The target, an ExsA-like N-terminal regulatory domain-containing protein from Pseudomonadota: MAMTLEVLPAALYSMRNVKPVLADDGSSILHKTLETNLENKAIYIATPLIVYIKQGKQIIRDYDRVANVVDENHLIFLSKGVYTVSDYVTGSDIFEAVLLFFDDKLIAK

The starting binder, an antibody Fv: VH: EVQLQQSGPELVKPGASVKISCKASGYDFTEFNMNWMKQSPEKSLEWIGEIDPKDGETTDNQKFKAKATLTVDKSSSTAYMQLKSLTSEDSAVYYCARWIFDYWGQGTSVTVSS VL: DIVLTQSPASLAVSLGQRATISCRASESSGKKIIIVIQWYQQKPGQPPKVLIYANDKLKSGVPARFSGSGSGTDFSLNIHPVEEDDIAMYFCQQMTQLPFTFGGGTKLEIK

The site combines the target's N-terminal stretch, Met1 to Val7, a strand surface including Ala42, Tyr44, Gly81 and Val82, and the segment from Tyr63 to Arg65. Binder residues are marked heavy or light and numbered sequentially along each chain; all others belong to the target. Every structure and outcome here is a model's prediction, untested by experiment. Each step makes one or two swaps in the working design, the best so far.

Does the variant with heavy Y103E and light M95K retain less predicted affinity than the starting design? No, it retains about the same, and neither swap is kept. Heavy 103 has no steady target contact as Tyr or Glu. Light Lys95, in CDR-L3, lies against Leu5 and shares a backbone hydrogen bond with it, as Met95 does. Lysine's long hydrocarbon stem can plausibly stand in for methionine.

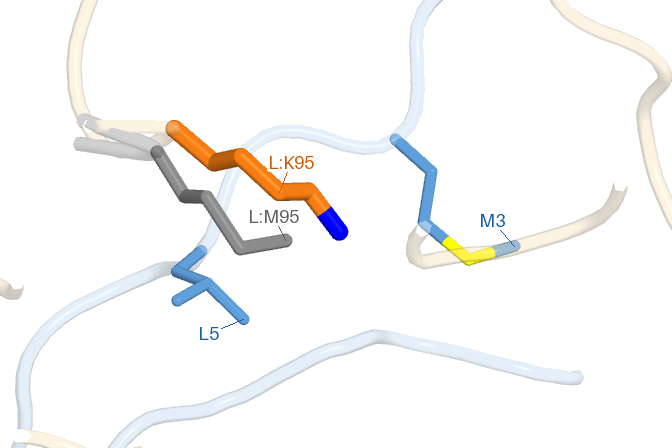
Light M95K beside Met3 and Leu5, with the old side chain gray, the new one orange and target residues blue. Only one of the repeated predictions is pictured each time, with dashes for its possible hydrogen bonds; only those that persist from model to model count as bonds in the text.

Does heavy I100L strengthen or weaken the modelled complex? It strengthens it and joins the working design. In CDR-H3, Ile100 rests against Tyr63 and Arg65; Leu100 meets Tyr63 and Val82 and hydrogen-bonds to Tyr63 through its own backbone. Elsewhere, heavy Asn33 and light Lys57 gain hydrogen bonds to the backbones of Met1 and Lys80, respectively, while light Met95 loses its bond to Leu5. Moving the side chain's branch away from the backbone may let the loop settle better.

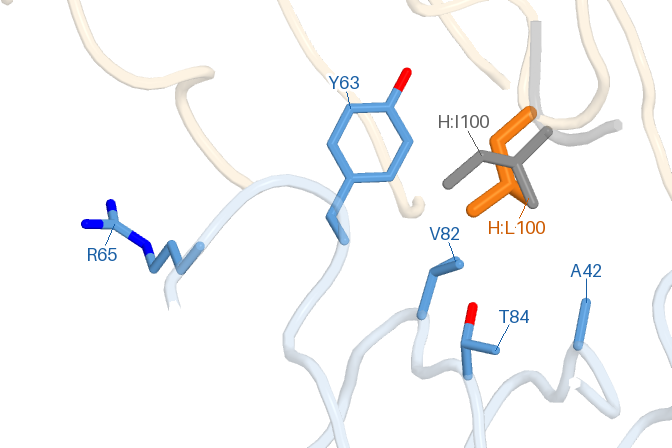
Heavy I100L with Ala42, Tyr63, Arg65, Val82 and Thr84.

True or false: heavy K54Y with light V36W lowers predicted binding. True, it falls sharply, with no reliable placement on the target, and both swaps are dropped. Heavy Lys54 in CDR-H2 only grazes Glu39, whereas light Val36 in CDR-L1 nestles against Leu5 and Tyr44. Crowding by tryptophan is a reasonable suspicion, but this pair cannot separate the causes.

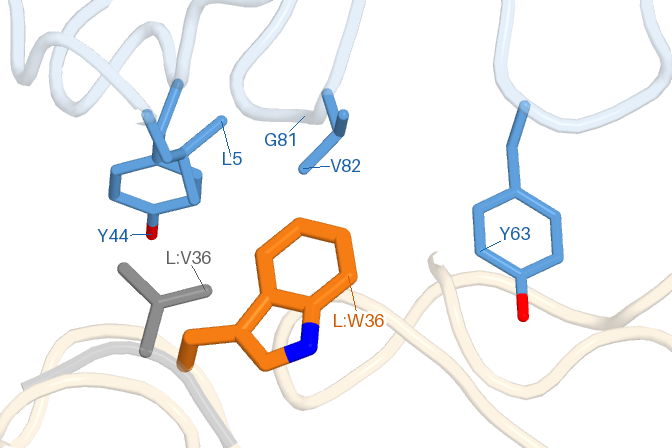
Light V36W with Leu5, Tyr44, Tyr63, Gly81 and Val82.

Does the variant with heavy D55E and heavy L100V retain less computed affinity than the working design? Yes, far less; its docking becomes uncertain and it is set aside. Asp55 in CDR-H2 has no lasting target contact, while Leu100 touches Tyr63 and Val82. Valine is shorter and, like the earlier isoleucine, branches next to the backbone, so it may fit poorly, though Glu55 could also contribute.

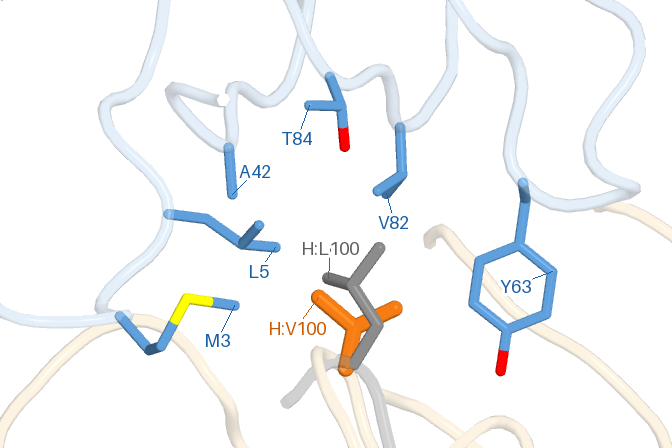
Heavy L100V with Met3, Leu5, Ala42, Tyr63, Val82 and Thr84.

Does light V36W alone strengthen or weaken the predicted complex? It weakens it greatly, leaving no dependable binding arrangement, so Val36 stays. The space beside Leu5 and Tyr44 that accommodates valine is probably too tight for an indole ring. This swap is enough to account for the earlier loss with heavy K54Y, whose own effect remains unknown.

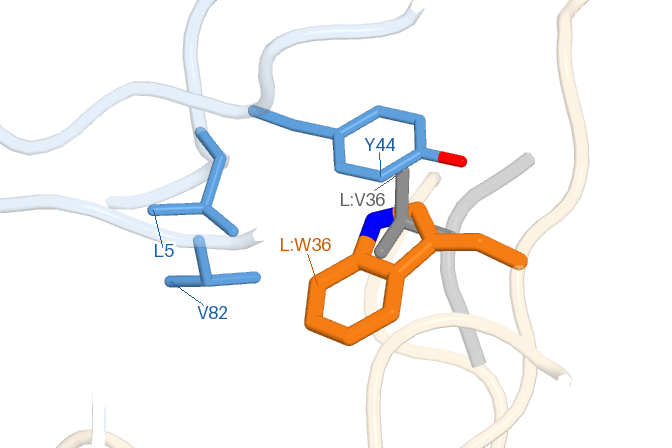
Light V36W with Leu5, Tyr44 and Val82.

True or false: heavy F101Y with light Y53L makes a weaker binder in the model. True, a much weaker one with no trustworthy position on the target, and neither swap survives. Heavy Phe101 only brushes Tyr63, but light Tyr53, a framework residue, leans on it and hydrogen-bonds to Asp62. Leucine offers neither the ring nor the hydroxyl, which could explain the loss, although the new hydroxyl at heavy 101 may be disruptive too.

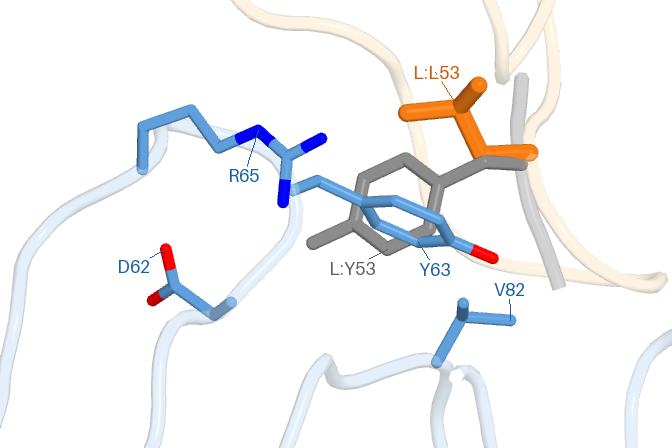
Light Y53L with Asp62, Tyr63, Arg65 and Val82.

Does the heavy E57D variant retain less predicted affinity? No, it holds roughly level, and Glu57 remains. Either acid at this CDR-H2 position makes only glancing contact with Met1, so shortening the side chain while keeping its charge appears to matter little.

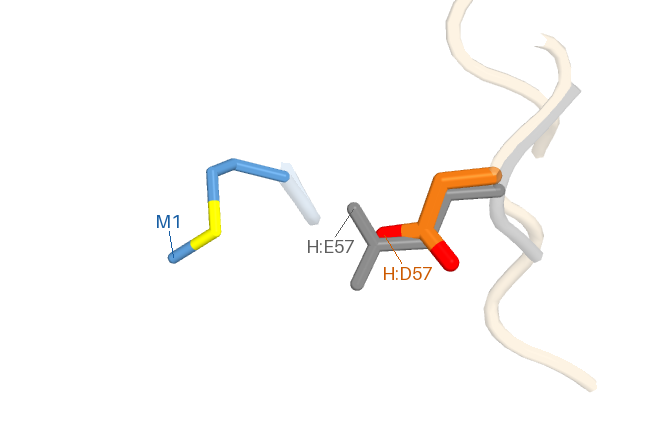
Heavy E57D beside Met1.

Do heavy W99S and light T96V strengthen or weaken the computed complex? They strengthen it, and both enter the working design. Heavy Trp99 in CDR-H3 spreads across Met3, Thr4, Leu5 and Ala42, while Ser99 touches only Met3. Light 96 skims Leu5 and Val7 before and after, with valine also brushing Thr4.

Around them, light Met95 recovers its backbone bond to Leu5, heavy Phe32 meets Arg65 and light Tyr53 meets Val82. Lost are the light Tyr53 bond to Asp62 and the packing of heavy Asn33 on Met3 and heavy Leu100 on Tyr63. Removing bulk may let the target's N-terminal stretch seat better, but neither swap can claim the gain alone.

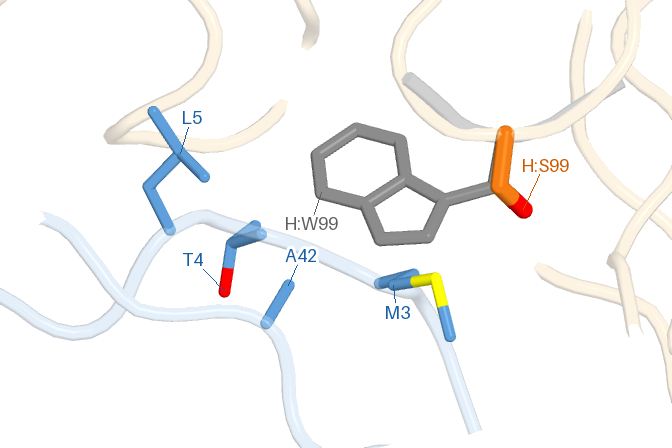
Heavy W99S with Met3, Thr4, Leu5 and Ala42.

True or false: heavy S99G with light V36L reduces expected binding. True, it becomes weaker, and the pair is discarded. Heavy Gly99 scarcely reaches Met3, though heavy Phe32 and Asn33 now contact it. Light Leu36 keeps Tyr44 but loses Leu5, while light Gln38 stops packing against Tyr63 and light Ala54 leaves Gly81. The longer leucine may be nudging the light chain out of position, a milder form of the crowding suspected for tryptophan.

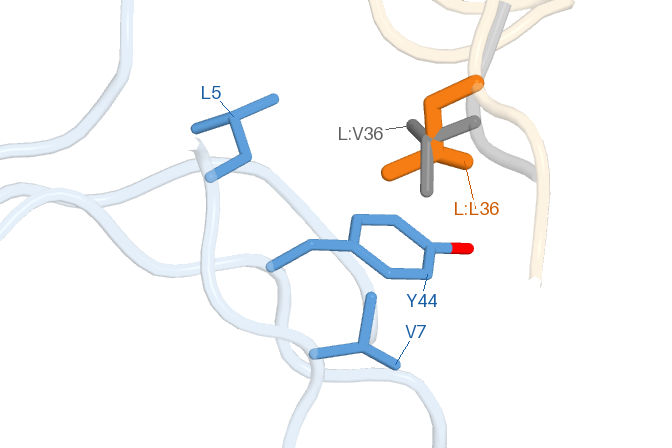
Light V36L with Leu5, Val7 and Tyr44.

Does the variant with heavy E57K and light F100A retain less modelled affinity? Yes, it retains less, so the working design stands. Heavy 57 reverses its charge and loses its faint touch on Met1, and light Ala100 in CDR-L3 gives up the ring's contact with Thr4. New contacts elsewhere, including a salt bridge from heavy Asp102 to Arg65, do not compensate. The missing ring seems the likelier cause, though the charge reversal cannot be excluded.

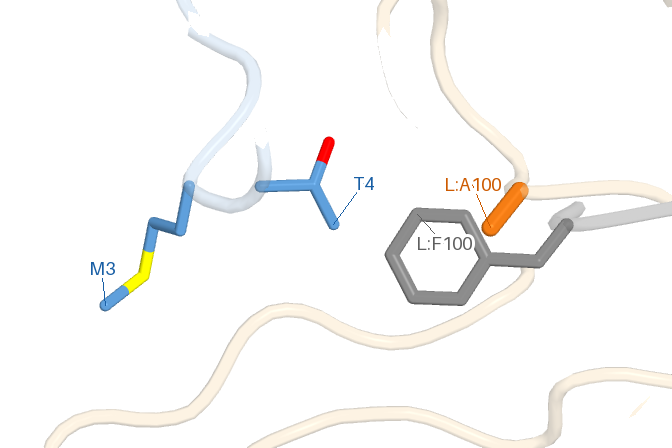
Light F100A with Met3 and Thr4.

Do heavy S99G and light I34T strengthen or weaken the predicted complex? They do neither, and are not adopted. Heavy Gly99 again largely lets go of Met3, which heavy Asn33 picks up. In CDR-L1, light Thr34 sits against Val7 as isoleucine does, presumably using its methyl group. Glycine's acceptability here points toward light V36L as the earlier liability, unless Thr34 is masking a cost.

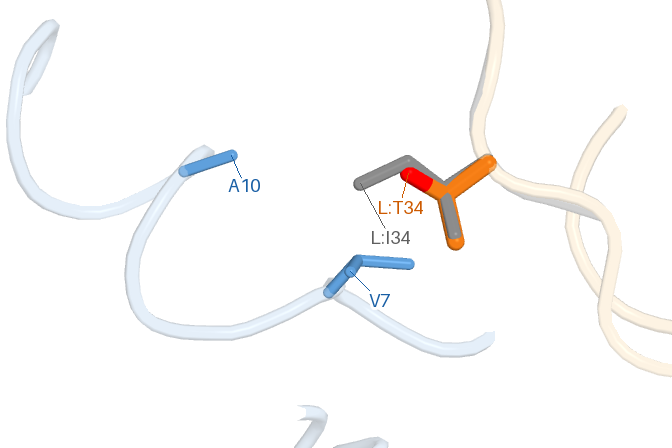
Light I34T with Val7 and Ala10.

True or false: light A54F makes a weaker binder by prediction. True, a far weaker one that the model cannot place with confidence, so Ala54 stays. This CDR-L2 methyl group fits against Tyr44 and Gly81. Because glycine has no side chain, the target's backbone can come very close, probably leaving no room for a phenyl ring.

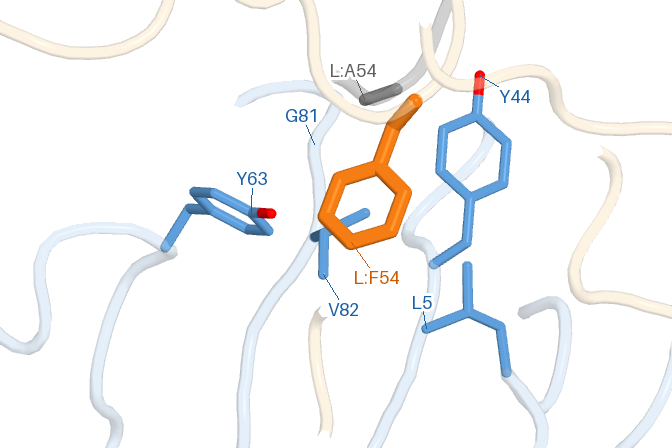
Light A54F, laid onto the earlier design's pose, with Leu5, Tyr44, Tyr63, Gly81 and Val82.

Does the light S60K variant retain less computed affinity? No, it retains about the same, and Ser60 is kept. In CDR-L2, serine hydrogen-bonds to Asp64, while lysine simply rests against it. The opposite charges form no salt bridge in the model, and one modest contact seems to replace another.

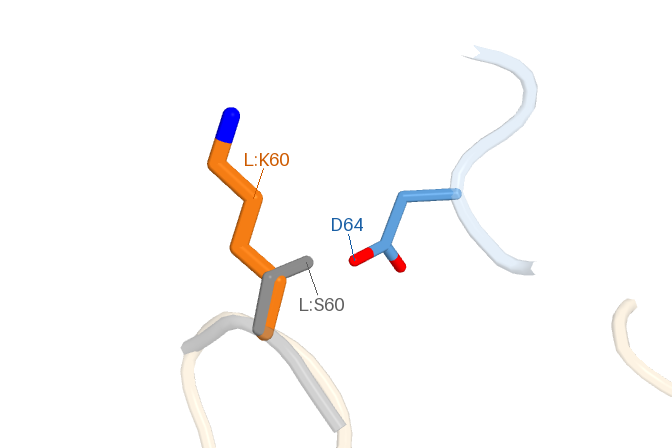
Light S60K beside Asp64.

Does light A54Y strengthen or weaken the modelled complex? It weakens it severely, giving no credible docking, and is rejected. Tyrosine brings a hydroxyl capable of hydrogen bonding, but it carries the same ring as phenylalanine into alanine's spot against Tyr44 and Gly81. The matching outcomes suggest that size is the obstacle.

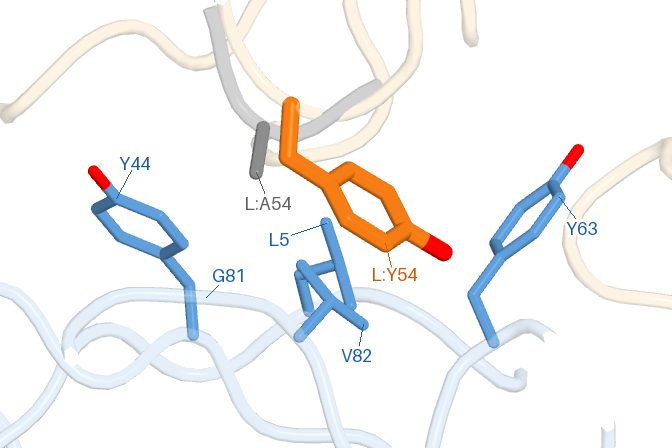
Light A54Y with Leu5, Tyr44, Tyr63, Gly81 and Val82.

True or false: light I34T with light M95Q weakens predicted binding. False, it becomes stronger, and both swaps join the working design. Thr34 preserves the contact with Val7, and Gln95 preserves both the packing and the backbone bond with Leu5, so the contacts do not explain the gain. Both swaps make a hydrophobic position more polar, which might suit partial exposure to water. Thr34 brought no gain alongside heavy S99G, hinting at a role for Gln95 without isolating it.

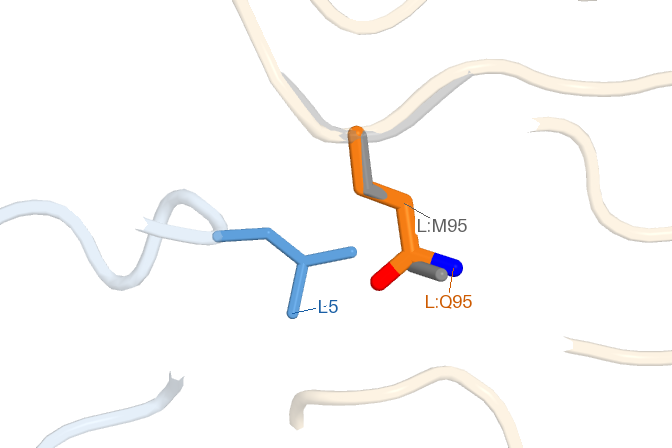
Light M95Q beside Leu5.

Does the variant with heavy E50I and light A54L retain less expected affinity? Yes, far less, with no convincing placement, and both swaps are left behind. Heavy Glu50 in CDR-H2 touches Ala2 and hydrogen-bonds to the Met3 backbone, a bond isoleucine's side chain cannot make. Light Leu54 again adds bulk where alanine meets Tyr44 and Gly81. Either change could be responsible.

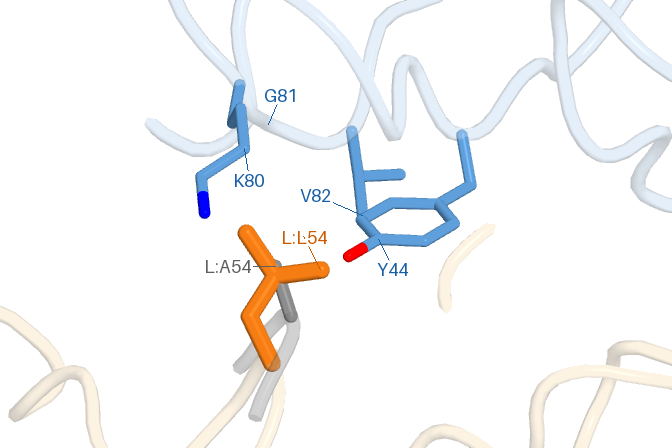
Light A54L with Tyr44, Lys80, Gly81 and Val82.

Do heavy D52F and heavy S99I strengthen or weaken the computed complex? They weaken it, and neither is carried forward. In CDR-H2, Phe52 turns a slight touch on Met1 into real packing, but Ile99 leaves Met3 and only grazes Thr84. Heavy Phe32 loses Arg65, while gains include a salt bridge from heavy Lys54 to Glu39. A preference for small residues at heavy 99 would fit the tryptophan, serine and glycine results, though Phe52 may share the blame.

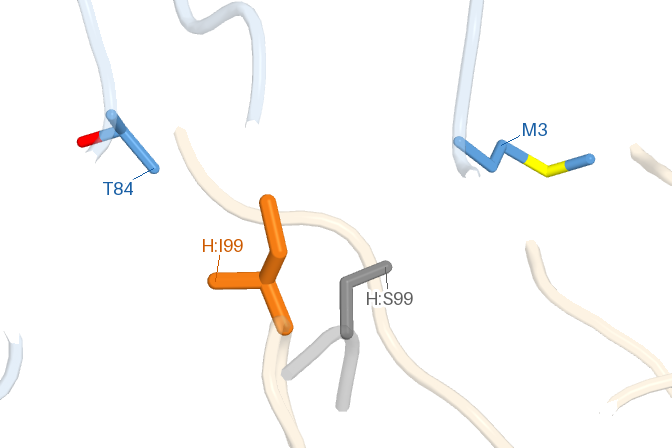
Heavy S99I with Met3 and Thr84.

The best design overall carries heavy W99S and I100L with light I34T, M95Q and T96V. It has a confidently modelled interface and is predicted to bind far better than the start.

Its sequence: VH: EVQLQQSGPELVKPGASVKISCKASGYDFTEFNMNWMKQSPEKSLEWIGEIDPKDGETTDNQKFKAKATLTVDKSSSTAYMQLKSLTSEDSAVYYCARSLFDYWGQGTSVTVSS VL: DIVLTQSPASLAVSLGQRATISCRASESSGKKITIVIQWYQQKPGQPPKVLIYANDKLKSGVPARFSGSGSGTDFSLNIHPVEEDDIAMYFCQQQVQLPFTFGGGTKLEIK

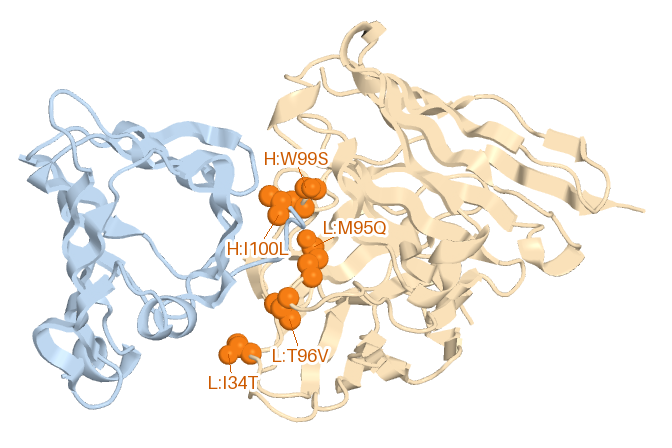
The whole final complex, with the target pale blue, the binder pale orange and side chains that differ from the start as orange spheres.

What does this target want from a binder? The predictions most clearly favor compact side chains against Tyr44: valine at light 36, which also meets Leu5, and alanine at light 54, facing Gly81. At Tyr63 they favor leucine at heavy 100, bonded through its backbone, with light Gln38, Tyr53 and Lys59 gathered around the same ring. Light Lys59 also forms a salt bridge with Asp64.

Along the N-terminal stretch, the favored design has polar heavy Asn33 and Glu50 bonding to the target's backbone, a small heavy Ser99 at Met3, and the ring of light Phe100 on Thr4. Light Gln95 pairs backbone to backbone with Leu5, and light Thr34 covers Val7. These preferences are less certain, since they rest on paired swaps or on contacts alone.

The predictions argue most strongly against large rings at light 36 and 54. More tentatively, they discourage leucine at those positions, bulk at heavy 99, valine at heavy 100, and removal of light Tyr53, light Phe100 or heavy Glu50. Across this site, they favor a close fit over extra hydrophobic bulk.